Side-chain changes in a minibinder against a Thioalkalivibrio GIY-YIG domain-containing protein

A surface rich in arginine poses a mixed chemical problem, because each arginine offers a positive charge, hydrogen-bond donors and a flat group against which other side chains can lie. The site on this GIY-YIG domain-containing protein from Thioalkalivibrio was such a surface, with nonpolar residues and a glycine-containing loop among its charges. All structures and effects on binding described here came from calculation rather than experiment.

Target sequence: MIVASPQPWYVYLLECRGARVYTGVTPRLEARLAAHRAGRGARFTRMYPPEQLLGAKVFPGHGEALREEQRIKRLPPAEKRRLAATWKRQNDGPEGTLDHEA

Starting sequence of the 73-residue helical binder: MSRRLVRRMRELMLEKLRQASRARAERFERKVREKGVDSLTLDDLEEFFDEHRSFFYAHLGLLWEDLWAEAER

The predicted pose of the binder on its target:
Amino acid sequence: MIVASPQPWYVYLLECRGARVYTGVTPRLEARLAAHRAGRGARFTRMYPPEQLLGAKVFPGHGEALREEQRIKRLPPAEKRRLAATWKRQNDGPEGTLDHEA
Amino acid sequence: MSRRLVRRMRELMLEKLRQASRARAERFERKVREKGVDSLTLDDLEEFFDEHRSFFYAHLGLLWEDLWAEAER
């Protein structure tokens, strides 16, 4: 079955062991985070287990999210962290309600 | 990583690809033959999946975690 638009897609930034930052994209944020926590996510997060979600941003479609994911992947970790902090401020108040939506 | 999991994931990936794209199924089979079935790793399978991730999602509704979960059932 072909998945029809519009379905929101998330780009997310995950803090992993050793202060590493993983960049991912998914239409199912909560399920993807659970997979990462269980060691079923990606090679990176099997090597460097996830420790917390830094932030996520919603996009209206897959193509937009993929382009942003590719741009963010190339950023230094400090810049990824600053970006994630920006996403949390834009999405809500001081609480991390992004986990709410996942 | 379990050799049974790798075998199951390889079999499932090929099954799904054969259902949706003969060309991609043939490419996958070629990569498996070049690597050698007994030398194939989970990383090899993930690399192929990632190279084709838009296809897997758009035509089969599959994410990597879906394939993994199916292989473990």

Each variant was made from the best design so far, called the incumbent, and compared with it.

The first variant, A58I, enlarged an alanine in binder helix 3 that grazed target Val3. Predicted affinity was essentially unchanged, and the starting design was kept. The isoleucine only brushed target His62, so its extra bulk probably buried little surface.

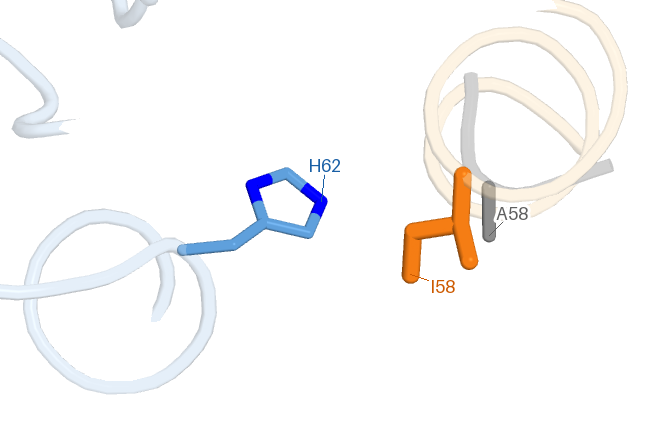
The A58I change near target His62, with the old side chain in gray, the new one in orange and the target residue in blue. The close-ups each come from a single predicted structure, whose polar contacts are dashed; the description keeps to bonds found in a majority of the models.

L60F+W64R altered Leu60 in helix 3, which had no lasting target contact, and Trp64 in helix 4, which hydrogen-bonded to the backbone of target Gly41. The pair was disfavored by the calculation. Phe60 found no steady partner, and binder Glu46 lost its hydrogen bond to the backbone of target Arg43. Arg64 kept the Gly41 bond and lay against target Gly41 and Ala42, but sat close to target Arg32. Charge repulsion may have contributed, although the changes were not separated.

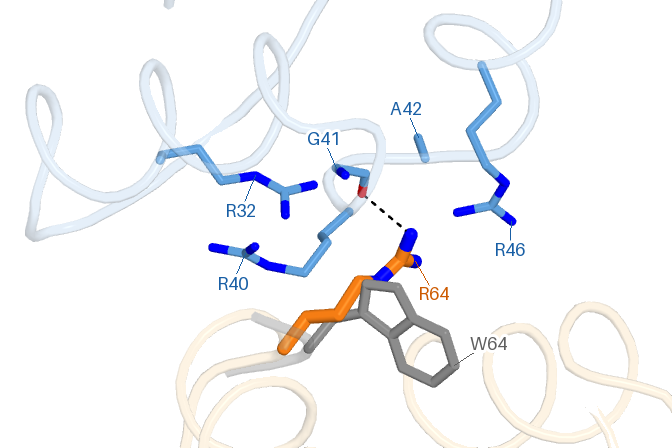
The W64R change with target Arg32, Arg40, Gly41, Ala42 and Arg46.

L63F replaced the leucine in the loop between binder helices 3 and 4, which rested on target Pro27 and Arg28. Predicted affinity fell sharply. The variant could not be placed reliably on the target, possibly because a rigid aromatic ring did not fit where the leucine had sat.

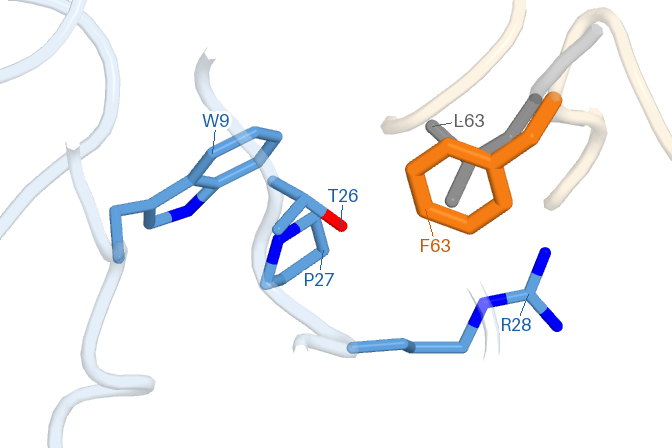
The L63F change with target Trp9, Thr26, Pro27 and Arg28.

E46W+A58L combined changes in helix 3. Glu46 had touched target Ala42, hydrogen-bonded to the backbone of Arg43 and formed a salt bridge with Arg46, while binder Ala58 grazed target Val3. The variant came out ahead in the prediction and became the incumbent. Trp46 retained the Ala42 contact without the polar interactions, Leu58 had no steady partner, and binder Trp64 gained a hydrogen bond to the backbone of target Arg40. The broad indole may have seated the binder better against this target loop, but neither change could be credited alone.

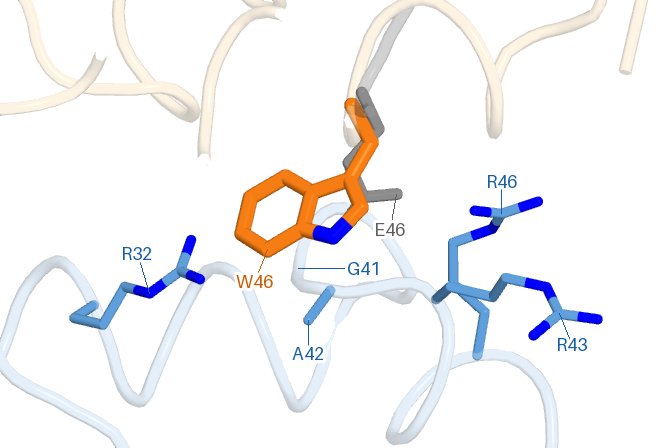
The E46W change with target Arg32, Gly41, Ala42, Arg43 and Arg46.

Y57F removed the hydroxyl from a helix 3 tyrosine that lay against target Trp9 and Pro27. Predicted affinity was lower, and tyrosine stayed. Phenylalanine touched the same residues, so the contacts did not explain the loss. Tyr57 had hydrogen-bonded to target Gln7 in the starting design, suggesting a use for a polar group, but that bond was not seen in the incumbent.

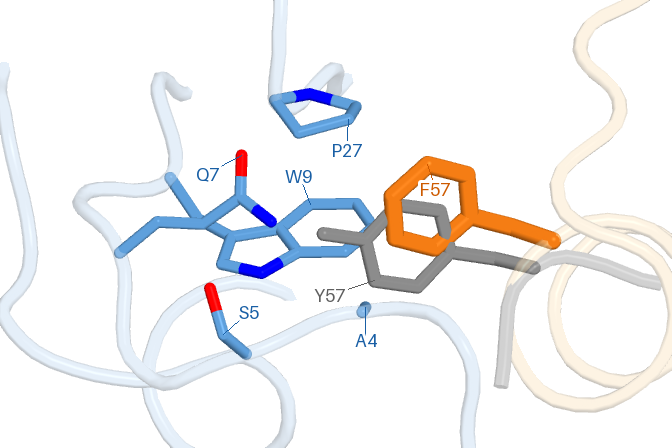
The Y57F change with target Gln7, Trp9 and Pro27.

E47D shortened a helix 3 glutamate that had no persistent contact with the target. Predicted affinity rose, and the change was carried forward. Asp47 formed a salt bridge with target Arg43. Since the charge was the same, the gain plausibly came from geometry, with the shorter side chain presenting its carboxylate while giving up less freedom of motion.

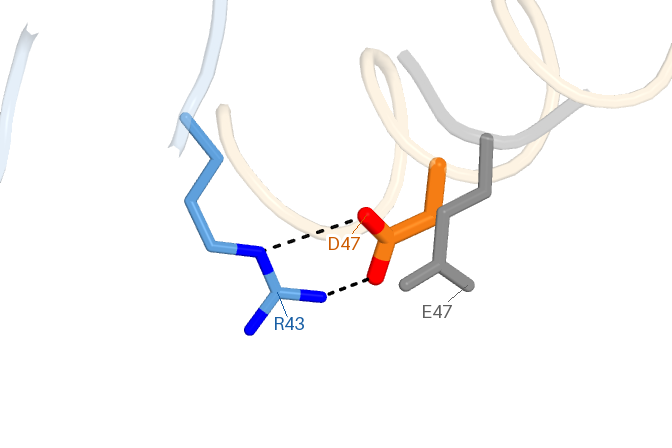
The E47D change beside target Arg43.

S54D placed an acid in helix 3 where serine lightly touched target His62 and Leu66. This variant came out behind in the prediction. Aspartate kept only a glancing contact with Leu66 and formed no salt bridge, so it may have shed water near a nonpolar residue without compensation.

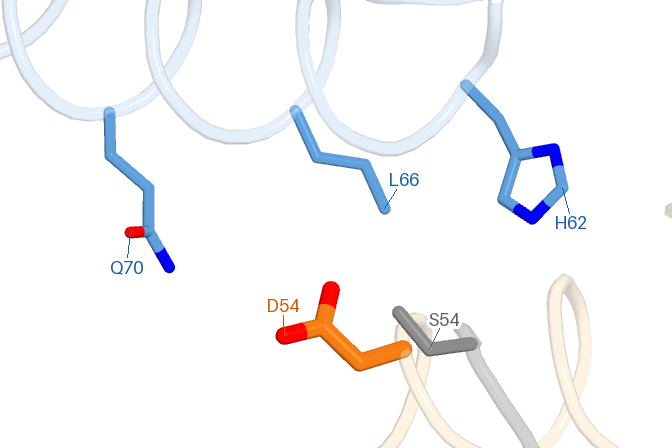
The S54D change with target His62, Leu66 and Gln70.

D43R reversed the charge of binder Asp43, a helix 3 residue that leaned on target Arg43 and paired with target Arg46. The change was predicted to be severely damaging. No dependable binding arrangement emerged. The likely cause was the loss of a salt bridge, together with a new positive charge beside the target's arginines.

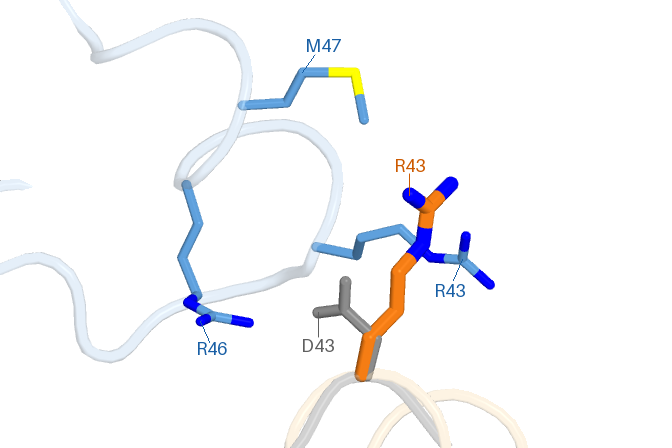
The D43R variant laid onto the incumbent's pose, with target Arg43, Arg46 and Met47.

W46D+W68Q replaced Trp46 in helix 3, which by then contacted target Ala42 and Arg43, and Trp68 in helix 4, which lay against target Arg40. Predicted affinity was far lower. The modelled complex was too uncertain for contacts to be assigned. Loss of the indole's packing at binder position 46 was a plausible cause, but its share could not be separated from that of W68Q.

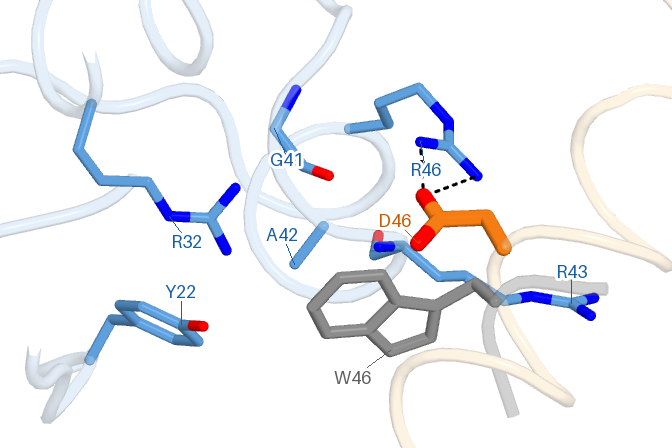
The W46D change with target Tyr22, Arg32, Ala42, Arg43 and Arg46.

W68E exchanged only the tryptophan resting on target Arg40, this time for glutamate. The calculation strongly disfavored it and gave no trustworthy placement of the binder. An acid beside an arginine was evidently not sufficient. One possibility was that it crowded the negative charges of binder Glu65, Asp66 and Glu72 on the same helix.

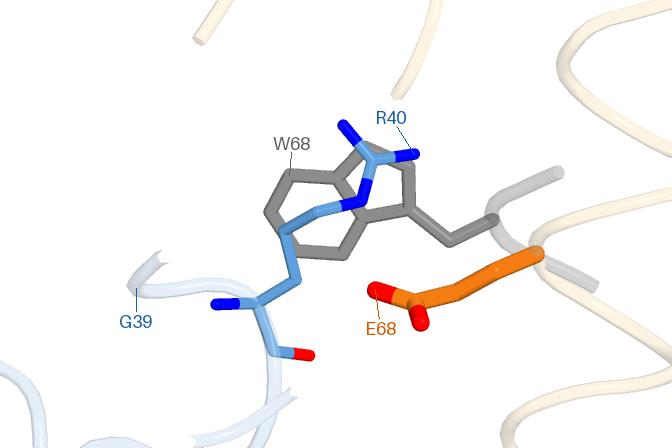
The W68E change with target Gly39 and Arg40.

D47E+W68L lengthened the aspartate paired with target Arg43 and put leucine in place of the tryptophan on target Arg40. The variant finished far behind in the prediction. Glu47 still formed the salt bridge and lay against Arg43, whereas Leu68 only skimmed target Ala35 and Arg40. Nearby contacts shifted: binder Leu42 moved from target Arg46 to Arg40, binder Trp46 moved from target Arg43 to Arg32, and binder Trp64 lost its bond to target Gly41. Undoing E47D probably accounted for some of the loss, and the leucine may have added to it.

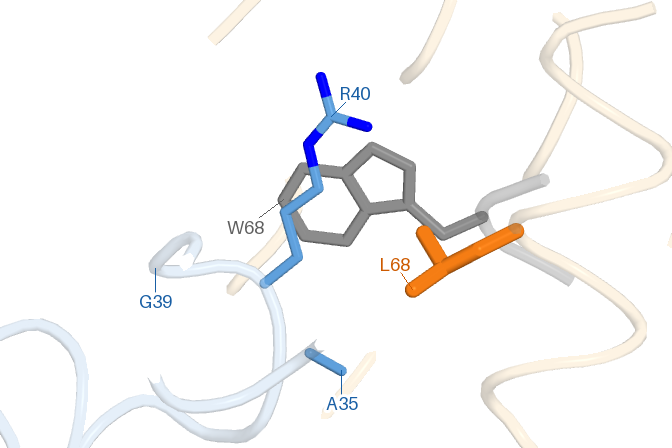
The W68L change with target Ala35, Gly39 and Arg40.

W64F substituted the helix 4 tryptophan that hydrogen-bonded to the backbone of target Arg40 and Gly41. Predicted affinity fell steeply, and no well-defined complex was obtained. Phenylalanine is smaller and lacks the indole NH, which suggested that aromatic character alone could not replace tryptophan's shape and hydrogen bonding.

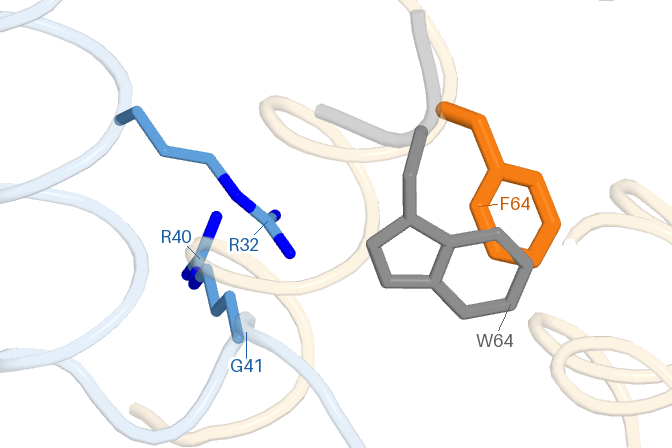
The W64F variant laid onto the incumbent's pose, with target Arg32, Arg40 and Gly41.

Y57W enlarged the helix 3 tyrosine, which in this incumbent touched target Trp9 and His62. The change was predicted to be tolerated, with no clear gain, and was not adopted. Tryptophan kept those contacts and also reached target Gln7 and Pro27. Taken with Y57F, this hinted that the position suited an aromatic ring bearing a polar group.

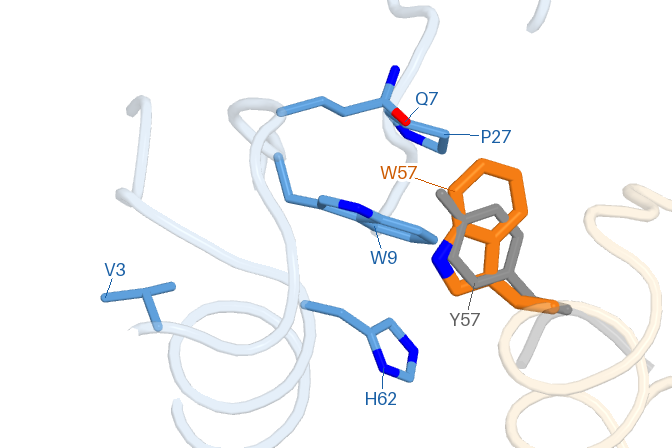
The Y57W change with target Val3, Gln7, Trp9, Pro27 and His62.

L63I swapped the loop leucine, then resting on target Pro27, for its isomer. Predicted affinity was much lower. Ile63 nevertheless touched target Pro27 and Arg28. Binder Trp46 and Glu65 gained contacts with target Arg32 and Ala35, respectively, while binder Leu42 left target Arg46. These contacts did not account for so large a loss, though branching nearer the backbone may have strained the binder loop.

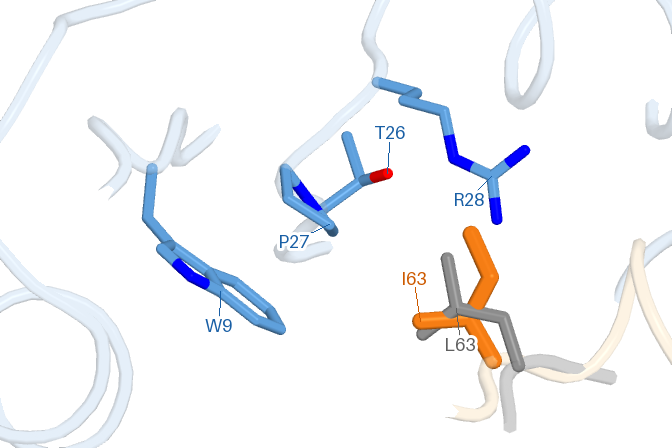
The L63I change with target Trp9, Thr26, Pro27 and Arg28.

L42E introduced an acid in helix 3 where leucine lay against target Arg46. The prediction placed it level with the incumbent, which was retained. Glu42 kept the contact and added a salt bridge to Arg46, while binder Trp64 lost its hydrogen bond to target Gly41. That loss, or the cost of desolvating the charges, may have offset the new ion pair.

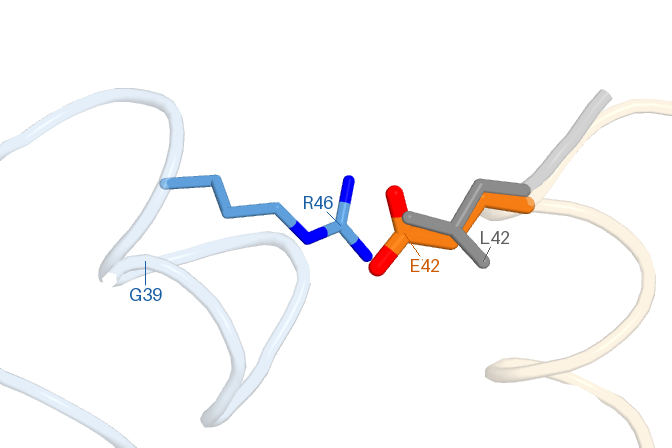
The L42E change with target Gly39 and Arg46.

W68T put a small polar residue in place of the helix 4 tryptophan on target Arg40. Predicted affinity held about steady, and the incumbent stood. Thr68 scarcely reached Arg40, and binder Trp64 lost its bond to target Gly41. Other contacts may have compensated, as binder Asp44 paired with target Arg43, and binder Asp43 and Trp46 settled against target Arg46 and Arg32, respectively. A large ring at position 68 therefore appeared dispensable, and its removal alone could not explain the earlier results there.

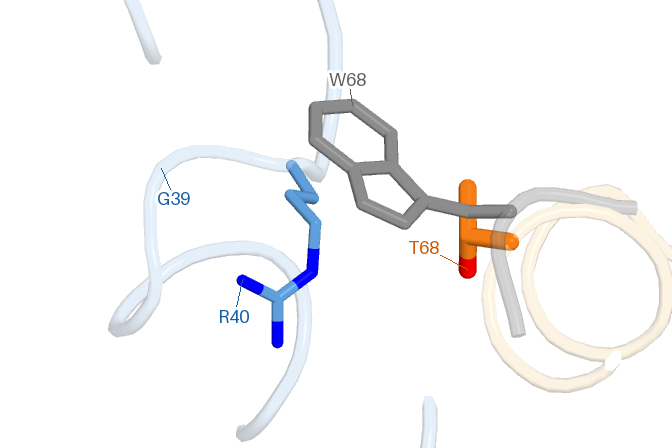
The W68T change with target Gly39 and Arg40.

E65I+D66L made adjacent helix 4 acids nonpolar. Glu65 had lain along target Arg32 and formed a salt bridge with it, and Asp66 had paired with target Arg28. The variant was heavily disfavored by the calculation, which found no reliable binding mode. The lost charge pairing was the probable reason, although the importance of each acid remained unresolved.

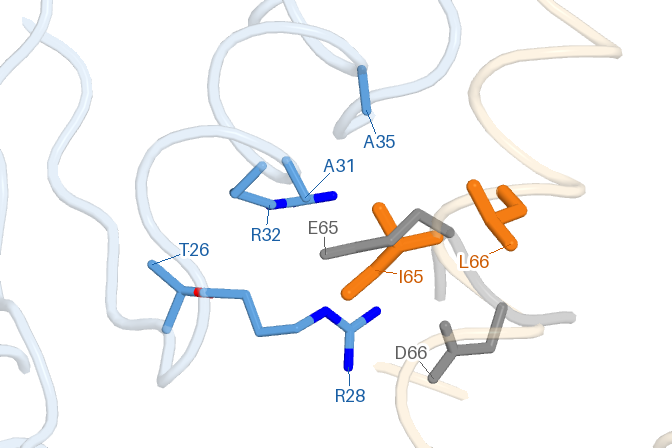
The E65I+D66L variant laid onto the incumbent's pose, with target Arg28, Ala31, Arg32 and Ala35.

L42I moved the branch point of the helix 3 leucine that contacted target Arg46. The change was predicted to be advantageous and was kept. Ile42 itself only brushed Arg46, but binder Asp44 gained a salt bridge with target Arg43, and binder Trp46 and Leu63 gained contacts with target Arg32 and Arg28, respectively. The benefit may have come indirectly from a small resettling of the binder. The same Asp44 and Trp46 contacts had appeared with W68T without a gain, however, so they were not a full explanation.

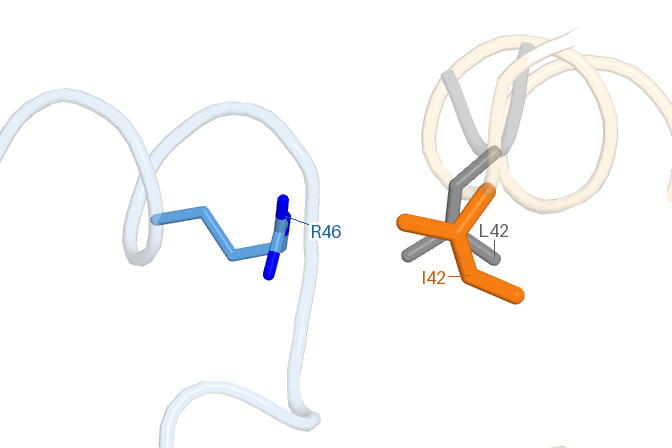
The L42I change beside target Arg46.

The best design overall was this last incumbent, L42I+E46W+E47D+A58L. Its predicted affinity was far higher than that of the starting design, and its interface was modelled with confidence.

Final sequence: MSRRLVRRMRELMLEKLRQASRARAERFERKVREKGVDSLTIDDLWDFFDEHRSFFYLHLGLLWEDLWAEAER

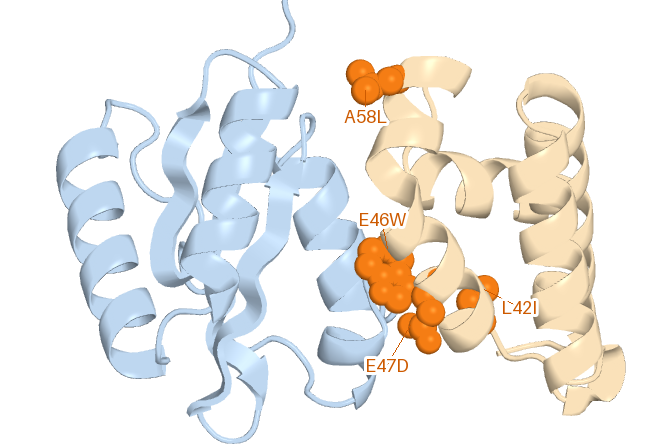
The whole final complex, with the target in pale blue, the binder in pale orange and the side chains that differ from the start as orange spheres.

The predictions favored a binder that met the target's arginines with well-placed acids. In helix 3, Asp43 paired with target Arg46, and Asp44 and Asp47 with target Arg43, aspartate being preferred to glutamate at position 47. In helix 4, Glu65, Asp66 and Glu72 paired with target Arg32, Arg28 and Arg40, respectively. Binder Arg53 formed a salt bridge with target Glu69 while lying near target Lys73, but like binder Asp44 and Glu72 it was never varied.

Among these charges, the predictions favored side chains of particular shape. These were leucine at binder position 63 against target Pro27 and Arg28, tryptophan at 64 to hydrogen-bond to the target backbone around Arg40, and tyrosine or tryptophan at 57 against target Trp9 and His62. Tryptophan at 46, against target Arg32, Ala42 and Arg43, was favored jointly with leucine at 58, which finally rested on target His62. Isoleucine was preferred at binder position 42, and position 68 accepted tryptophan or threonine.

The calculations argued against a positive charge at binder position 43, removing the acids at 65 and 66 together, phenylalanine at 57, 63 or 64, and isoleucine at 63. They also disfavored aspartate at 54 and glutamate at 68, so even on this arginine-rich surface the predicted value of a negative charge depended on where it sat.